Q: A glutamate sits on a loop beside the hydrophobic strands of this target, an NAD(P)-binding domain-containing protein from Thermus scotoductus.

The target sequence is: MLGLIGLGRMGLSMAKRWRARSLPVVGYDPDLEAQARARKEGIRVASSLADLAGQLTSPKTFWLMVPAGAVDSVLEGLAPYLSPEDLVVDGGNSFYRESQRRGEALAQKGVGFVDVGVSGFPG

The starting binder, a nanobody, is: EVQLVESGGGLVQAGGSLGLSCSASGLDVSTNNMGWYRQAPGKQREFVARIYFTGIPLYADTVKGRFTISRDNAKNTVYLQMNSLKPEDTAVYYCSSPAGPNNYYWGQGTLVTVSS

Modelled complex:
């Protein structure tokens, strides 16, 4: 079960792709219109970050599909729900130095951070 | 019962390469996160690499670019390819998988010695 944060055009497209590949996903976006659109497409949507974290099996995986400027705000909101061995993936267009800073900060808590950038999903 | 069995450890010269294997039973490597840790003499066990069930790898900064984690789901086996080895990589290497909140399955370990 993967957590997907950001249900704009790119995030919703990714969620539908994962569902088509039988990869279980729960989405979240603070925008109620984005939530409604995702639910209409058959995507399971959490009501809050707390609800999202509660639906994931530890170790948790959070995949971010948010604008680069929103990443730090999302990480701040996730902080109470992050535990050792959890993974945060930044699927957006973050700068390398910002990704390095975020990875170092999360590593202090035993939390992994990976920036897949424009090169896409590994594997 | 879950068992993780490491193999492939040995003596290697600095700059050399070595491949480790972890054969799993009682759990499925394709649906579980799998990891490698190491413990040098007199030090605490430290994270080396992890492959998430999605196939996404994560590496400790000290090994990035030199080590590669991979898996073969058909063989239920996880690998750690170690290149450009340094004396500082000398340690017992352990395969692991989460067993629950803050709990892990561990293998017996395999010794890697890197000589200068």
């Amino acid at each position: 079960m993967l957590g997907l944060i950001g249900l704009g055009r790119m995030g919703l497209s990714m969620a539908k792709r994962w569902r088509a590949r039988s990869l279980p996903v729960v989405g979240y976006d603070p925008d109620l219109e984005a939530q409604a659109r995702a639910r209409k497409e058959g995507i399971r949507v959490a009501s809050s970050l707390a609800d999202l974290a509660g639906q994931l099996t530890s170790p948790k995986t959070f995949w971010l599909m948010v604008p680069a400027g929103a990443v730090d705000s999302v990480l701040e909101g996730l902080a109470p729900y992050l535990s050792p061995e959890d993974l945060v993936v930044d699927g957006g267009n973050s700068f390398y130095r910002e990704s390095q800073r975020r990875g170092e900060a999360l590593a202090q808590k035993g939390v992994g951070f990976v920036d897949v950038g424009v090169s896409g999903f590994p594997g | 019962e879950v068992q993780l069995v490491e193999s492939g450890g040995g003596l290697v010269q600095a700059g050399g390469s070595l491949g480790l294997s972890c054969s799993a039973s009682g759990l499925d490597v394709s649906t579980n996160n799998m990891g490698w840790y190491r413990q040098a003499p007199g030090k605490q066990r430290e994270f080396v690499a992890r492959i998430y069930f999605t196939g996404i790898p994560l590496y400790a900064d000290t090994v990035k670019g030199r080590f590669t984690i991979s898996r073969d789901n058909a063989k239920n086996t996880v690998y750690l390819q170690m290149n450009s080895l340094k004396p500082e990589d000398t340690a017992v290497y352990y395969c692991s998988s989460p067993a629950g909140p803050n709990n892990y399955y561990w293998g017996q370990g395999t010794l890697v010695t890197v000589s200068s």

With each chain numbered sequentially, how do they meet?

A: Every structure and outcome here is computed, with nothing measured. The glutamate is target E85, which forms a salt bridge with binder R50 in CDR2 and a hydrogen bond with binder Y104 in CDR3. The binder's Y52 and I56 lie against the strands.

Q: What do the CDR3 mutations P98K, G100S and P101L do?

A: P98 grazes target E85, and the other two have no steady contact. The modelled interface scarcely changes in quality, so the starting design remains the parent, the best so far. K98 rests against E85 without a salt bridge, while S100 and L101 find no partner.

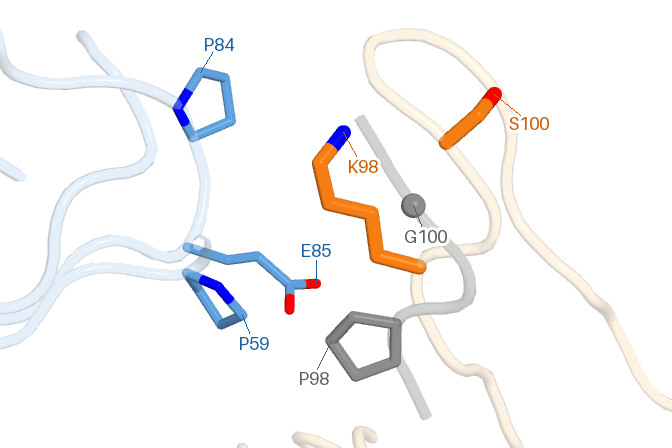
P98K and G100S near target P59, P84 and E85, with old side chains gray, new ones orange and target residues blue. The close-ups each come from a single predicted structure, whose polar contacts are dashed; the text counts only contacts that most of the models share.

Q: What about R50K, Y52R and P57K in CDR2?

A: R50 pairs with target E85, Y52 lies on target L87, and P57 brushes target V114. This candidate is predicted to diminish binding. Its placement is uncertain, but putting a charge against leucine may be costly.

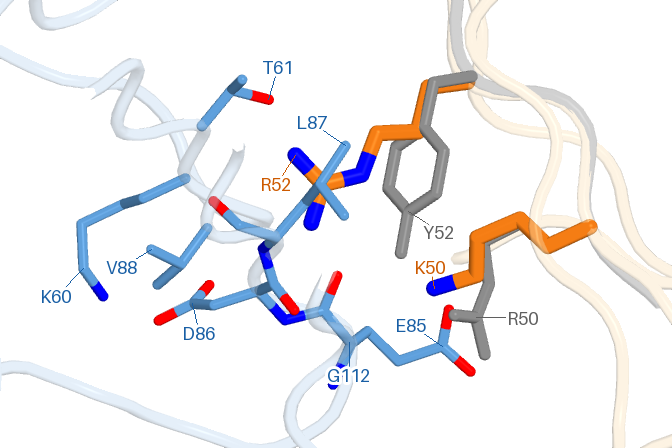
Y52R and R50K laid onto the parent's pose, near target T61, E85 and L87.

Q: And R50N, Y52W and P98F?

A: R50 and, faintly, P98 touch target E85, while Y52 meets target L87. The modelled interface deteriorates, leaving no reliable pose. Asparagine cannot keep the salt bridge, though either bulky ring could share the blame.

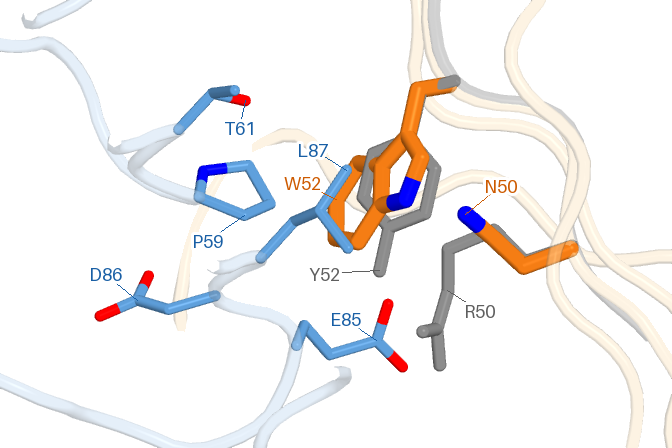
Y52W and R50N laid onto the parent's pose, near target E85 and L87.

Q: How does Y104R fare alone?

A: Y104 leans on target E85 and hydrogen-bonds to it. The mutation is predicted to diminish binding. Arginine ought to suit a glutamate, and without a trustworthy pose the contacts offer no explanation.

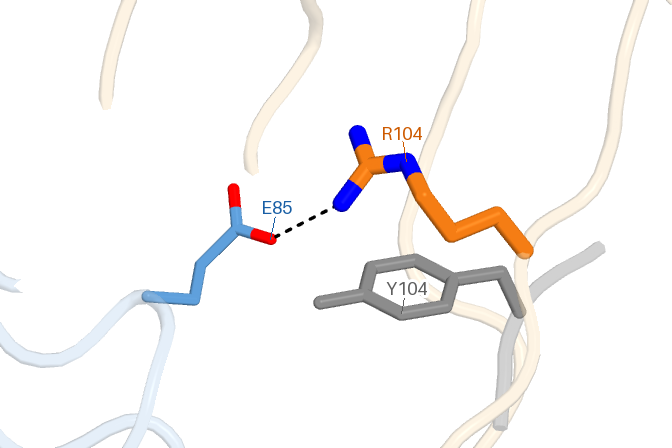
Y104R beside target E85.

Q: What follows from N33I, R50K and N102F?

A: N33 in CDR1 skims target P59, N102 in CDR3 skims target P84, and R50 holds target E85. The modelled interface deteriorates, and the new contacts are unclear. Lysine keeps the charge but may lack arginine's reach and hydrogen-bonding geometry.

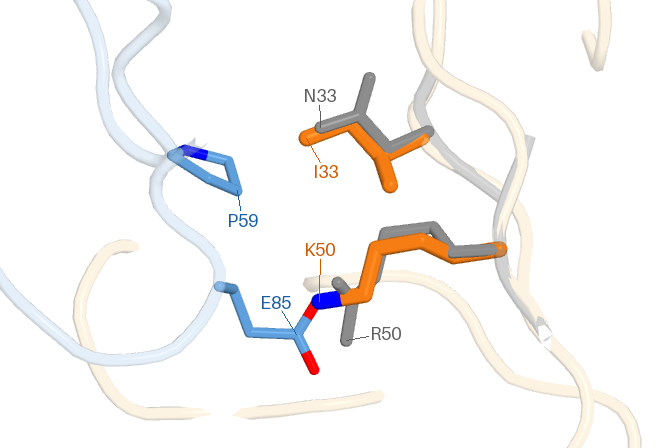
N33I and R50K overlaid on the parent's pose, with target P59 and E85.

Q: Suppose the mutations are N33L, Y52W and P98G?

A: Y52 sits on target L87, while N33 and P98 lightly touch target P59 and E85, respectively. Together they are predicted to diminish binding. No dependable pose emerges; tryptophan may crowd the site, or glycine may loosen CDR3.

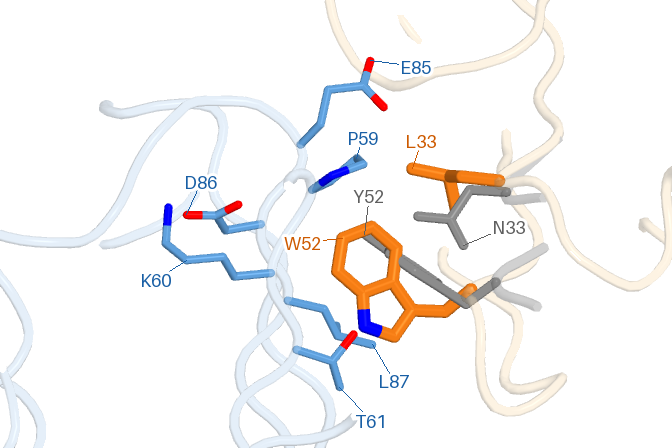
Y52W and N33L overlaid on the parent's pose, with target P59, T61 and L87.

Q: What of Y52L, F53G and L58R, all in CDR2?

A: Y52 covers target L87, F53 has no steady partner, and L58 grazes target G112, F113 and V114. Here the modelled interface deteriorates and the pose is doubtful. Losing aromatic surface and bringing charge to a nonpolar strand are both plausible causes.

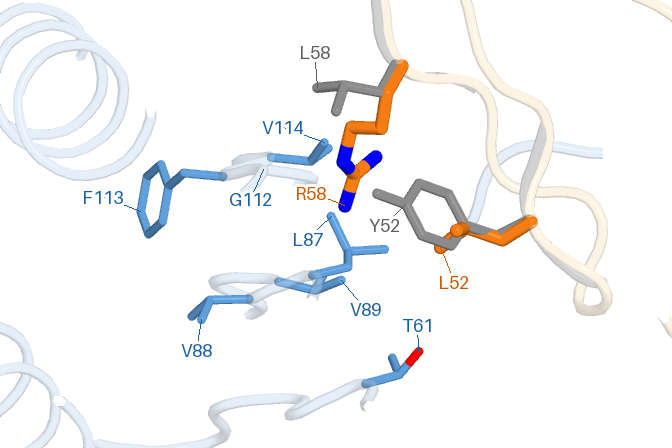
Y52L and L58R laid onto the parent's pose, near target L87, G112 and V114.

Q: How about I56K, L58F and N102F?

A: I56 nestles among target W63, L87, V114, F121 and P122, whereas L58 and N102 make only glancing contacts. The candidate is predicted to diminish binding. It cannot be placed confidently, but that hydrophobic patch probably disfavors lysine.

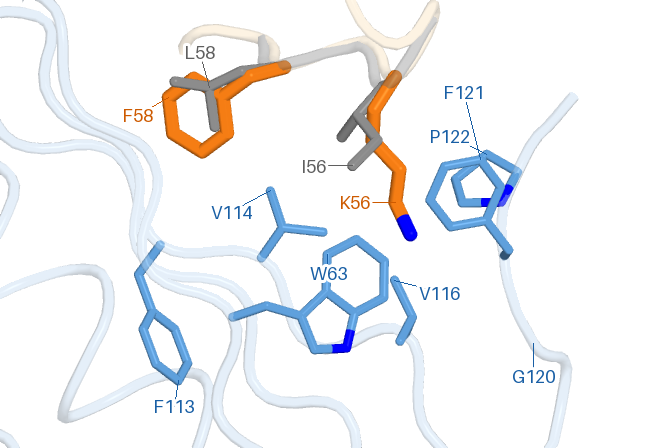
I56K and L58F laid onto the parent's pose, near target W63, V114 and F121.

Q: What happens with T54I, P98K and Y104R?

A: T54 in CDR2 just reaches target L2 and F121. P98 grazes target E85, and Y104 hydrogen-bonds to it. The modelled interface improves, and this candidate becomes the parent.

I54 now presses against target W63 and F121, and binder I56 gains target V89. K98 lies along target P59 and E85, while R104 forms a salt bridge with E85. Replacing threonine's hydroxyl with hydrocarbon likely suits the aromatic patch. Since Y104R alone is unfavorable and P98K brings no gain in its earlier combination, I54 may steady a pose in which they help, though no candidate isolates it.

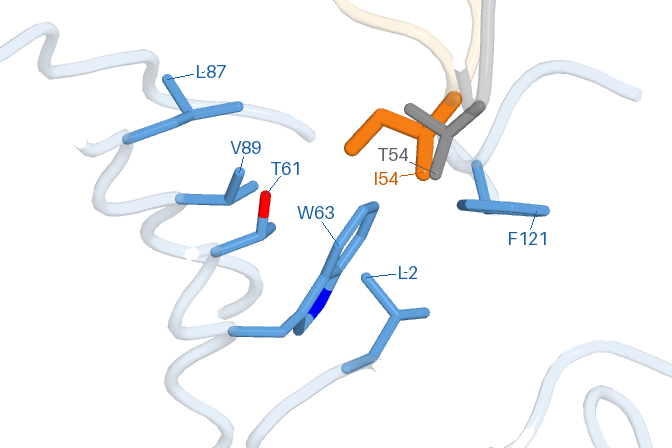
T54I among target L2, W63, L87 and F121.

Q: On that parent, what do F53Y, L58Y and G100L do?

A: All start with light contacts: F53 with target T61, L58 with target G112 through V114, and G100 with target S58. The set is predicted to diminish binding, and its pose is unresolved. The hydroxyls may be awkward to bury, or CDR3 may need glycine's flexibility in this parent.

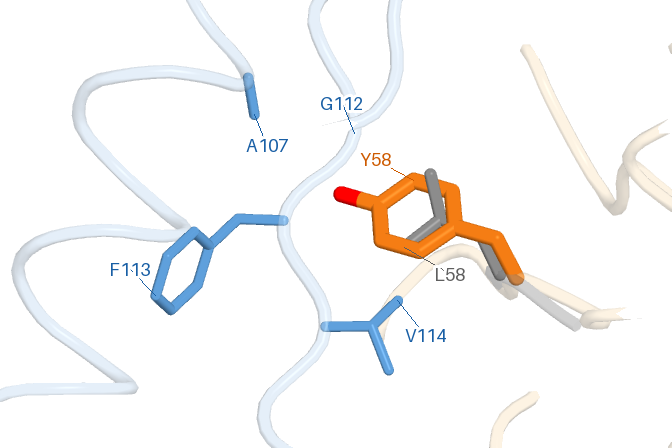
L58Y beside target G112, F113 and V114.

Q: And R50D, F53W and R104K?

A: Both arginines form salt bridges with target E85, and F53 brushes target T61. The modelled interface deteriorates sharply. No reliable contacts can be read, but aspartate would probably repel E85 just as the other bridge is altered.

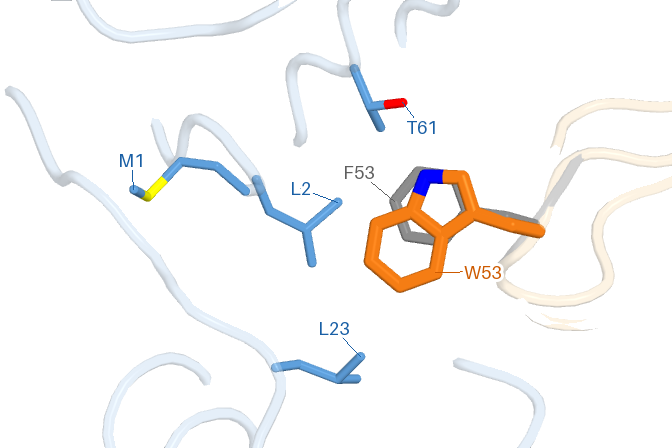
F53W overlaid on the parent's pose, with target M1, L2, L23 and T61.

Q: What does A99V do by itself?

A: A99, in CDR3, has no steady target contact. Valine is predicted to boost binding and is carried forward. V99 only grazes target S58, but binder G100 gains a backbone-to-backbone hydrogen bond with S58, and binder P101 settles against it too. Binder I54 also gains target L87. The branched side chain may act indirectly, restricting the loop to a helpful shape.

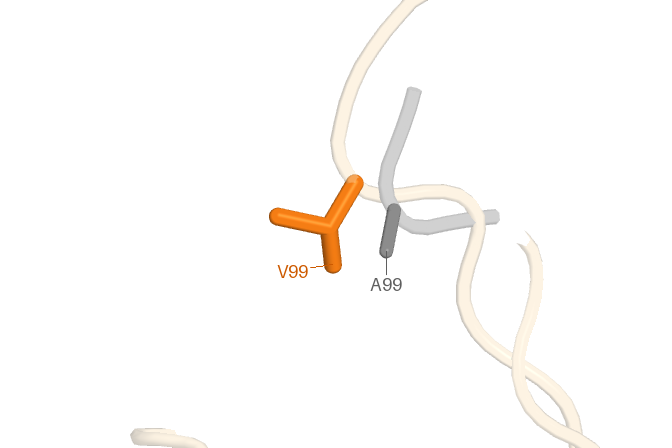
A99V, with no target residue close enough to be drawn.

Q: What comes of F53D, G55S and G100N?

A: F53 lightly touches target M1, L23 and T61, G55 has no steady partner, and G100 bonds to the backbone of target S58. These mutations are predicted to diminish binding greatly, with no credible pose. Aspartate likely suits that largely nonpolar spot poorly, and replacing the glycines may strain the loops.

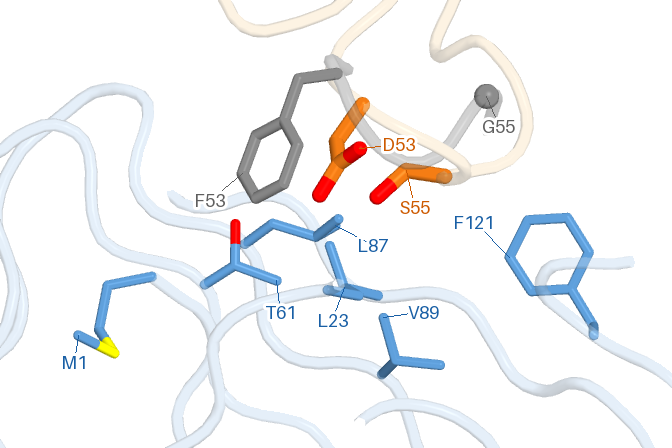
F53D and G55S laid onto the parent's pose, near target M1, L23, T61 and F121.

Q: And N103T alone?

A: N103 in CDR3 makes no lasting target contact. Predicted binding is about the same, so the parent stays. T103 is equally unengaged. The bond between binder G100 and target S58 disappears, which suggests it is not essential.

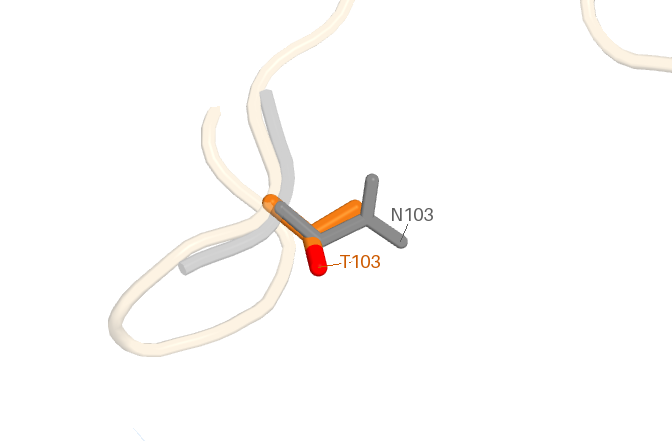
N103T, with no target residue near enough to show.

Q: What about L58M, N102D and N103T together?

A: L58 just reaches target G112, and neither asparagine has a steady contact. The modelled interface improves, making this the new parent. M58 fits against G112, while D102 and T103 remain without partners. Flexible methionine may settle where glycine leaves the strand exposed, but an indirect contribution from the CDR3 mutations cannot be excluded.

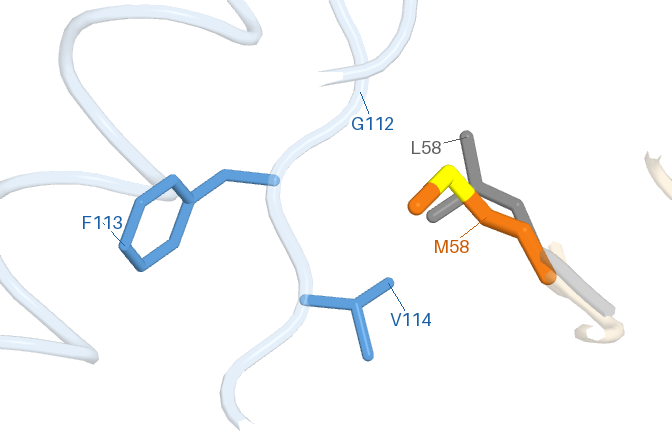
L58M beside target G112, F113 and V114.

Q: How do F53I, I54R and I56T fare?

A: F53 now rests on target L23 and T61, I54 on target W63 and L87, and I56 on target V89 and V114. The modelled interface deteriorates severely, so the parent is kept. The new pose is uncertain, but losing a ring while adding a charge and a hydroxyl probably disrupts CDR2's hydrophobic face.

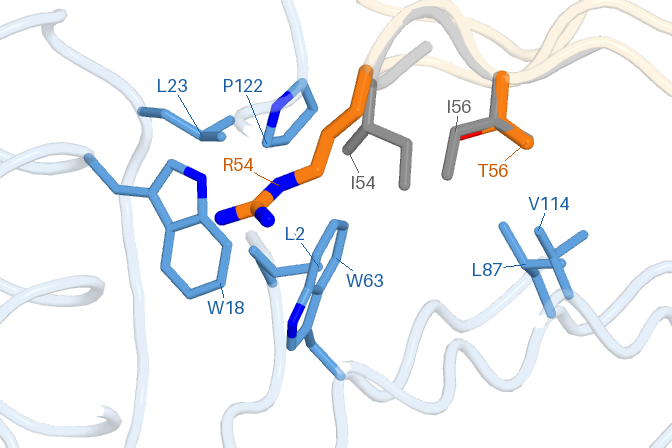
I54R and I56T overlaid on the parent's pose, with target W63, L87 and V114.

Q: Which design comes out best overall?

A: The one carrying T54I, L58M, P98K, A99V, N102D, N103T and Y104R. These mutations are predicted to boost binding greatly over the start, although confidence in the modelled interface is only moderate.

Its sequence is: EVQLVESGGGLVQAGGSLGLSCSASGLDVSTNNMGWYRQAPGKQREFVARIYFIGIPMYADTVKGRFTISRDNAKNTVYLQMNSLKPEDTAVYYCSSKVGPDTRYWGQGTLVTVSS

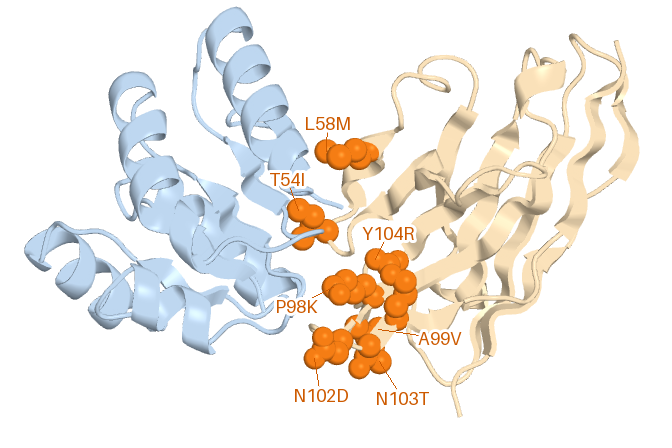
The whole final complex, with the target pale blue, the binder pale orange and side chains that differ from the start as orange spheres.

Q: So what does this target want from a binder?

A: The predictions favor a hydrophobic CDR2 across the target's strands. That means aromatic Y52 on target L87 and F53 on target L23 and T61, isoleucines at 54 and 56 over target W63, L87, V89 and V114, and flexible M58 against target G112.

They also favor surrounding target E85 with salt bridges from binder R50 and R104, packing from K98 and a hydrogen bond from framework Y37, though R104 is favored only alongside other mutations. Valine at binder position 99 seems to help by shaping CDR3.

They disfavor candidates that put charges on the hydrophobic CDR2 positions or replace R50 or Y52, with an acid at 50 among the worst. Those warnings come from combined mutations, so the share of each residue remains an inference.